Client: The target is a transcriptional regulator from Leptospira: MSTFSVEKMSREEILQTLHWTMRELGSISVLISQAVADIVGINSSDMESADFLNIHGPMCAGKLAERTGLTSGAVTGMIDRLEKANLAKRVADPKDRRKVLIMPLPDRGQEIGCHFESFGMAVQNTLSQFSDEDLIKFLNICKALVAVSGEELKKLRTKEEKHHKPEEKKFTPKT

The starting minibinder is: SGILRKVALAFYLENPNPFNKLLEIFKEMEEGREDDVTREHAEILIRWMKYGASKLGASFTDEEIIEFLRELIKEL

Structure prediction before any mutation:
Amino acid sequence: MSTFSVEKMSREEILQTLHWTMRELGSISVLISQAVADIVGINSSDMESADFLNIHGPMCAGKLAERTGLTSGAVTGMIDRLEKANLAKRVADPKDRRKVLIMPLPDRGQEIGCHFESFGMAVQNTLSQFSDEDLIKFLNICKALVAVSGEELKKLRTKEEKHHKPEEKKFTPKT
Amino acid sequence: SGILRKVALAFYLENPNPFNKLLEIFKEMEEGREDDVTREHAEILIRWMKYGASKLGASFTDEEIIEFLRELIKEL
């Protein structure tokens, strides 16, 4: 006859509840991004790719394909869509004019960002109810989860790459 | 101006990679490496600065932004 108050939970129950709660939060975050993408008429995956470029800066198509997990053909199509949407632009690399960088653009920033204003305020208001001590602890936990999630994503993309690369089907024996 | 400085600081704190890379190219252009490529990158940097200023309710000409950027790169 257990109660599910957080204050009375065992460590195992806390960790299990955190696991499922974080999965729910991630799922809702994807749905929010999809809803905004639909409102502004942008493919949800393309909006995420544009945001990735905003965070990490301009890069060549090959690096973008590596970081997003897309094939070279799929990334070319994505870049074409981002240019049509005025979210990114192909520019020459000033250090080597033969190289092309995919440059994020700010032009639609207000149009897209305004649809996140209410959500951003709601999150900020929710977080403001916690002490600075709690927020700092939460920040450190989030940083650790981001780091480990990034490492796990790399492992998954290594497995996918081995199963979906027909042009490199004979490259080295696995060890 | 103070507003443009707030914009630059916000970009550095929130999105340092695009801003820092564009600012580096602007500095190279001002140091004598001006061509159609560096000019295109500088124009994109100006567009980012204008967007940042508009979020603070301000508007600046290209020349005002360029003058600010010239002073900013002296500090780097």

Consultant: Every structure and binding effect we discuss is computed, not measured.

Client: Is R to M at position 33 of the binder harmful or helpful?

Consultant: Harmful, according to the prediction. R33 sits in a binder loop and hydrogen-bonds to the backbone of target P94. Methionine's side chain cannot donate that bond and finds no lasting contact. The salt bridge from binder D36 to target R97 also disappears, though neither loss is necessarily the cause. The starting design stays.

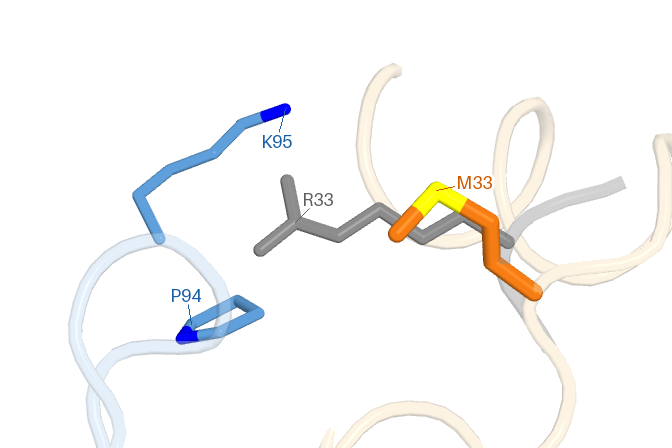
R to M at position 33, with the old side chain gray, the new one orange, and target P94 and K95 blue. These views use one predicted model apiece and draw its polar contacts as dashes; the text goes by what most predictions agree on, which may be fewer bonds.

Client: Should E to Y at position 40 be avoided?

Consultant: Yes, predicted binding drops sharply. E40, in the binder's third helix, forms a salt bridge with target K89 and rests against V91. With tyrosine, the binder has no reliable placement on the target. Losing the negative charge could be responsible, as could fitting in a bulky ring.

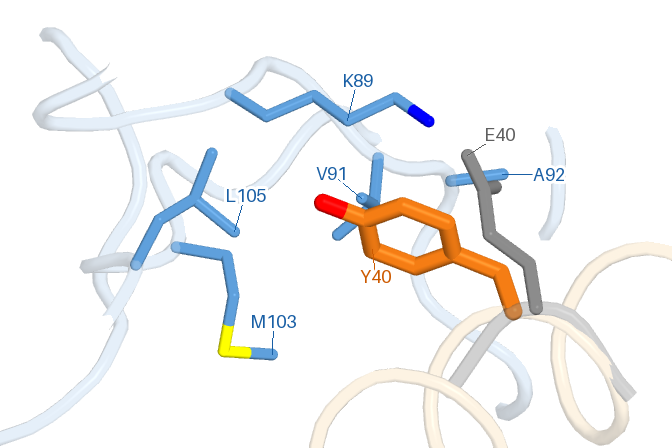
E to Y at position 40, overlaid on the earlier pose near target K89 and V91.

Client: Suppose E to D at position 28, R to K at position 33 and V to I at position 37 are introduced together. What happens to binding?

Consultant: It is expected to weaken greatly. Binder E28 only grazes target K95, R33 bonds to the backbone of target P94, and V37 nestles against target A92, P94 and R97. Each edit preserves charge or hydrophobic character, yet no convincing complex emerges. Changes in length and shape may matter, but I cannot blame any one edit.

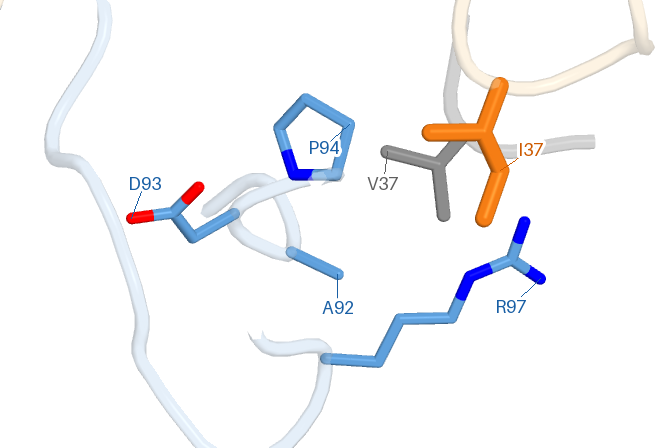
V to I at position 37, beside target A92, P94 and R97.

Client: Would N to Q at position 17, R to A at position 33 and V to Y at position 37 make the binder better?

Consultant: Probably not; it is predicted to be far worse. N17, in the binder's second helix, lightly brushes target I55 and G57. Alanine removes the side-chain donor at position 33, and tyrosine puts a large ring where valine fits against the target. Crowding is plausible, but the variant's placement is too uncertain to show it.

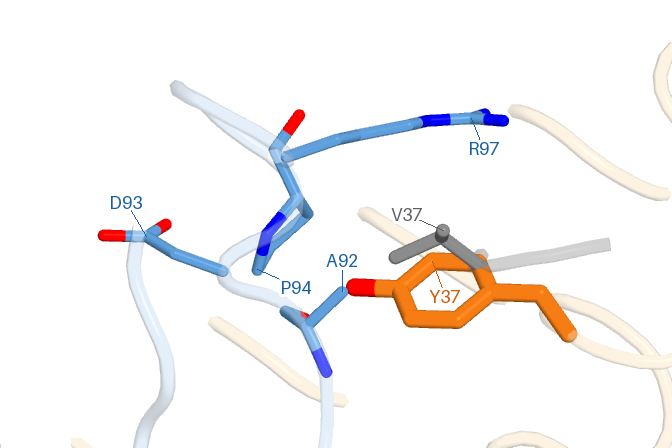
V to Y at position 37, beside target A92, P94 and R97.

Client: Is V to F at position 37, on its own, harmful or helpful?

Consultant: Very harmful, the prediction suggests, and no dependable bound arrangement remains. Valine, on the third helix, lies against target A92, P94 and R97. Phenylalanine is also hydrophobic, so I infer that the trouble is size or shape: this spot seems to lack room for an aromatic ring.

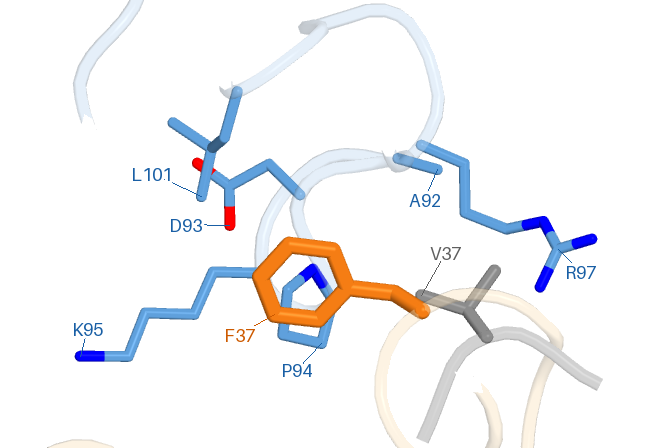
V to F at position 37, overlaid on the earlier pose near target A92, P94 and R97.

Client: Should P to D at position 18 be avoided?

Consultant: Yes, computed binding falls steeply. P18, in the binder's second helix, sits against target N54 and G57. Aspartate leaves the complex too uncertain to read new contacts. A charge is costly to shield from water without a partner, which may be the difficulty here.

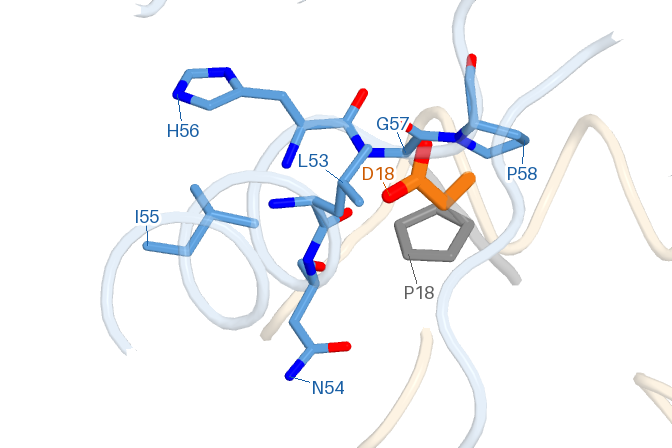
P to D at position 18, overlaid on the earlier pose near target N54, G57 and P58.

Client: Suppose R to N at position 47 is introduced. What happens to binding?

Consultant: It is predicted to weaken severely. R47 reaches from the binder's third helix to form a salt bridge with target D107. Asparagine is shorter and neutral, and the variant finds no clear docking position. That suggests arginine's reach, its charge, or both are important.

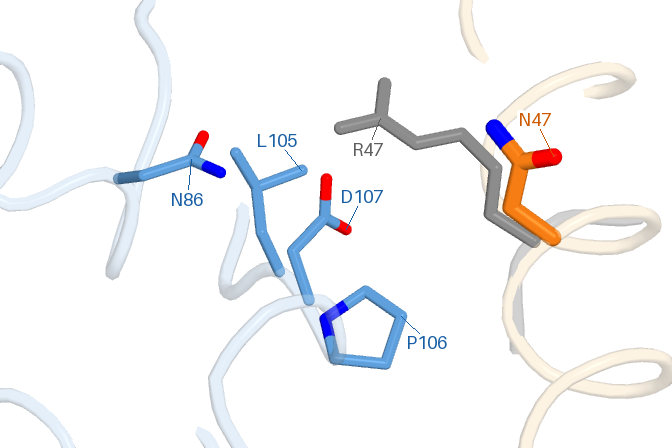
R to N at position 47, overlaid on the earlier pose near target P106 and D107.

Client: Would I to E at position 25, D to Q at position 36 and W to L at position 48 make the binder better?

Consultant: Probably not; modelled binding looks much worse. Binder I25 leans on target P94, and D36 pairs with target R97. W48 covers target P104, L105 and P106 and hydrogen-bonds to the P104 backbone. The edits put a charge at a nonpolar contact, neutralize a salt-bridge partner, and remove tryptophan's broad ring and donor. Any could hurt, and there is no trustworthy structure to help separate them.

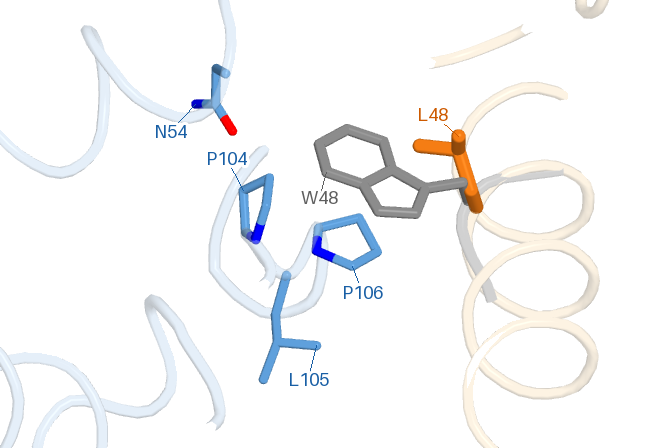
W to L at position 48, overlaid on the earlier pose near target P104, L105 and P106.

Client: Is combining D to Q at position 36, E to L at position 40 and H to R at position 41 harmful or helpful?

Consultant: Strongly harmful, by prediction. The binder gives up the acids that pair with target R97 and K89. It also loses H41, which bonds to the backbone of target A92 and touches P94. No credible complex results. Making this face more positive probably suits those basic target residues poorly, though the individual effects are unresolved.

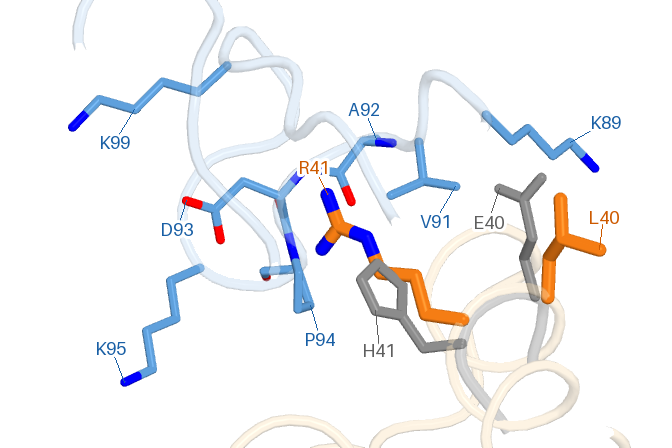
H to R at position 41 and E to L at position 40, overlaid on the earlier pose near target K89, V91, A92 and P94.

Client: Should R to E at position 33 be avoided?

Consultant: Not necessarily; it is predicted to be about neutral. Like methionine, glutamate makes no persistent target contact, and both the bond to target P94 and the bridge from binder D36 to target R97 vanish. Those interactions therefore seem dispensable here, and the contacts don't explain why methionine fares worse. The starting design is still the best design so far.

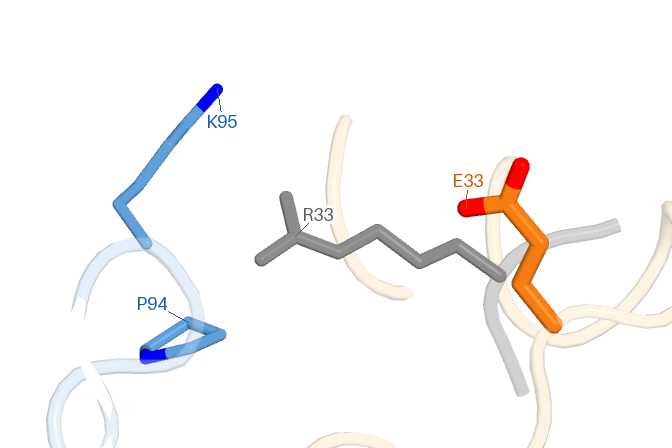
R to E at position 33, beside target P94 and K95.

Client: Suppose K to R at position 21, D to H at position 36 and E to I at position 40 are introduced. What happens to binding?

Consultant: The predicted loss is large. K21, in the binder's second helix, lies against target P58 and bonds to its backbone. Arginine keeps that positive charge, while the other edits remove the acids facing target R97 and K89. The new contacts cannot be assigned reliably. The result fits a need for E40, without isolating it.

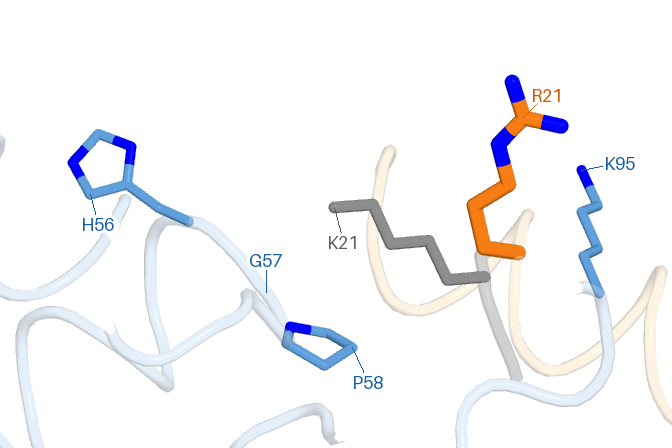
K to R at position 21, overlaid on the earlier pose near target G57 and P58.

Client: Would G to V at position 2, N to A at position 15 and K to F at position 21 make the binder better?

Consultant: Probably, yes; predicted binding improves. Position 2, in the first helix, has no regular target contact either way, and loop position 15 still just skims target I55. F21 gives up lysine's backbone bond but spreads across target P58, P94, L101 and M103. Covering that nonpolar patch is a plausible explanation, although no variant tests F21 alone. All three edits carry forward into the best design so far.

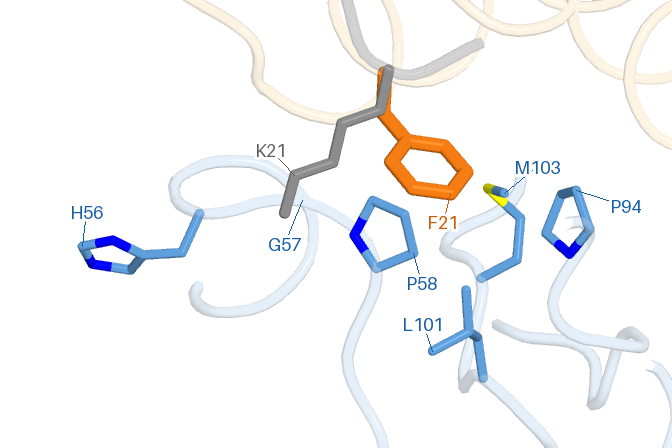
K to F at position 21, beside target P58, P94, L101 and M103.

Client: On that design, is V to I at position 37 harmful or helpful?

Consultant: Neither, as modelled. Isoleucine meets target A92, P94 and R97 just as valine does. Nearby, binder D36 loses its bridge to target R97, and binder R33 comes close to that like charge. An extra carbon seems tolerable in this background but brings no clear gain, so V37 stays.

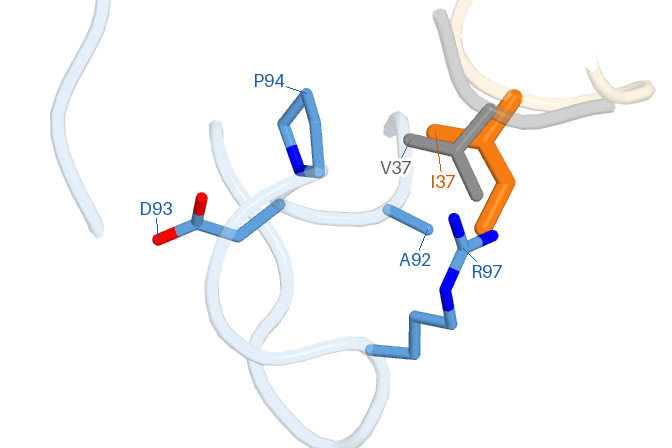
V to I at position 37, with target A92, D93, P94 and R97.

Client: Should the combination of L to P at position 22, R to S at position 47 and Y to I at position 51 be avoided?

Consultant: Yes, expected binding drops far below the best design so far. P22 loses leucine's contact with target M103, and proline may distort the second helix. S47 loses the bridge to target D107 and scarcely reaches P106. I51 keeps target P106 but loses G109. Elsewhere, binder F21 parts from target M103, and binder R33 from target P94. With losses this widespread, no single edit can be blamed.

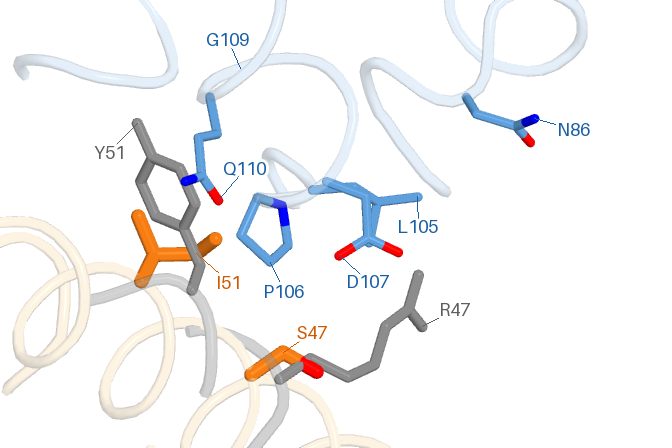
Y to I at position 51 and R to S at position 47, beside target P106, D107 and G109.

Client: Suppose A to S at position 15 is introduced. What happens to binding?

Consultant: Little change is predicted. This binder loop residue trades a glancing contact with target I55 for one with N54. Binder P18 gains contact with target G57, and binder R47 touches target L105 and hydrogen-bonds to N86, while binder Y51 loses target G109. Added contacts need not mean a better design, and A15 stays.

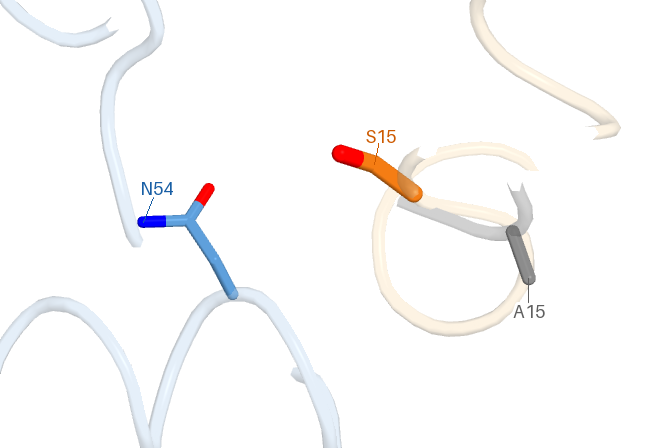
A to S at position 15 near target N54, with the old binder overlaid on the new pose.

Client: Would P to L at position 18 make the binder better?

Consultant: Probably, yes; computed binding improves. In the best design so far, proline touches target N54 and P104. Leucine keeps P104 and exchanges N54 for P58, although binder R33 stops resting on target P94. A longer nonpolar side chain seems to suit the surface formed by P58 and P104, which also fits aspartate's poor showing. This edit is kept.

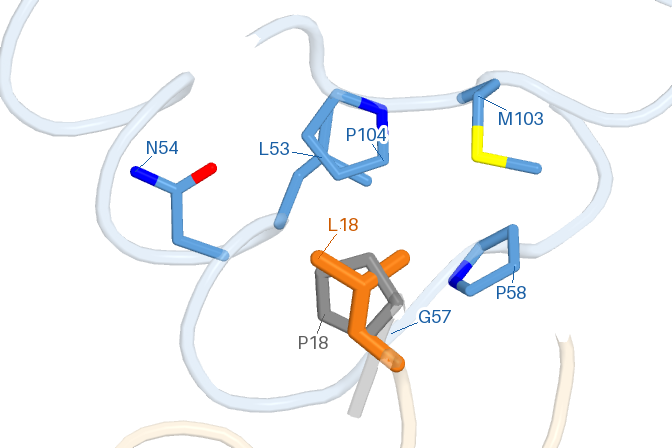
P to L at position 18, beside target N54, P58 and P104.

Client: Which design is best overall?

Consultant: The one with G to V at position 2, N to A at position 15, P to L at position 18 and K to F at position 21. It is predicted to bind far better than the start, with a confidently modelled interface: SVILRKVALAFYLEAPNLFNFLLEIFKEMEEGREDDVTREHAEILIRWMKYGASKLGASFTDEEIIEFLRELIKEL

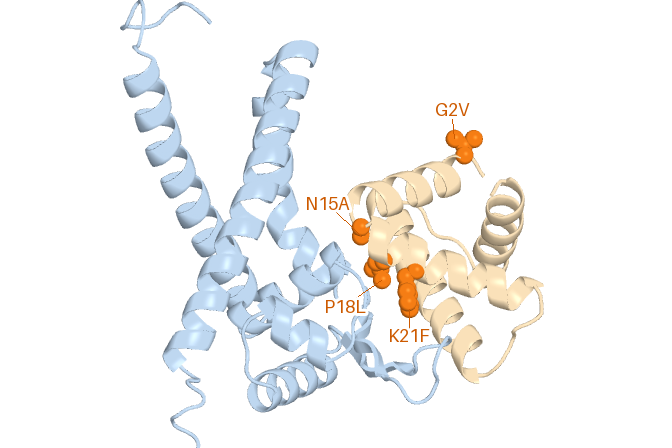
The whole final complex, with the target pale blue, the binder pale orange, and side chains that differ from the start as orange spheres.

Client: What does this target want from a binder?

Consultant: The predictions favor a nonpolar face on the second helix. Binder L18, F21 and L22 together cover target P58, L101, M103 and P104, while I25 meets target P94. Beside them, binder N17 bonds to the backbone of target H56.

Along the third helix and its preceding loop, they favor matched charges: binder E40 with target K89, R47 with target D107, and D35 and D36 with target R97, though the D36 bridge seems expendable. Binder H41 and W48 offer rings that both pack and bond to the target backbone, with I44 and Y51 adding packing, but none of these four is tested alone. Position 37 suits a compact hydrophobic side chain.

The predictions argue against aromatic rings at position 37, aspartate at 18, and giving up the charges at 40 or 47. Methionine at 33 also fares poorly, and proline at 22 is suspect, though it appears only alongside other edits.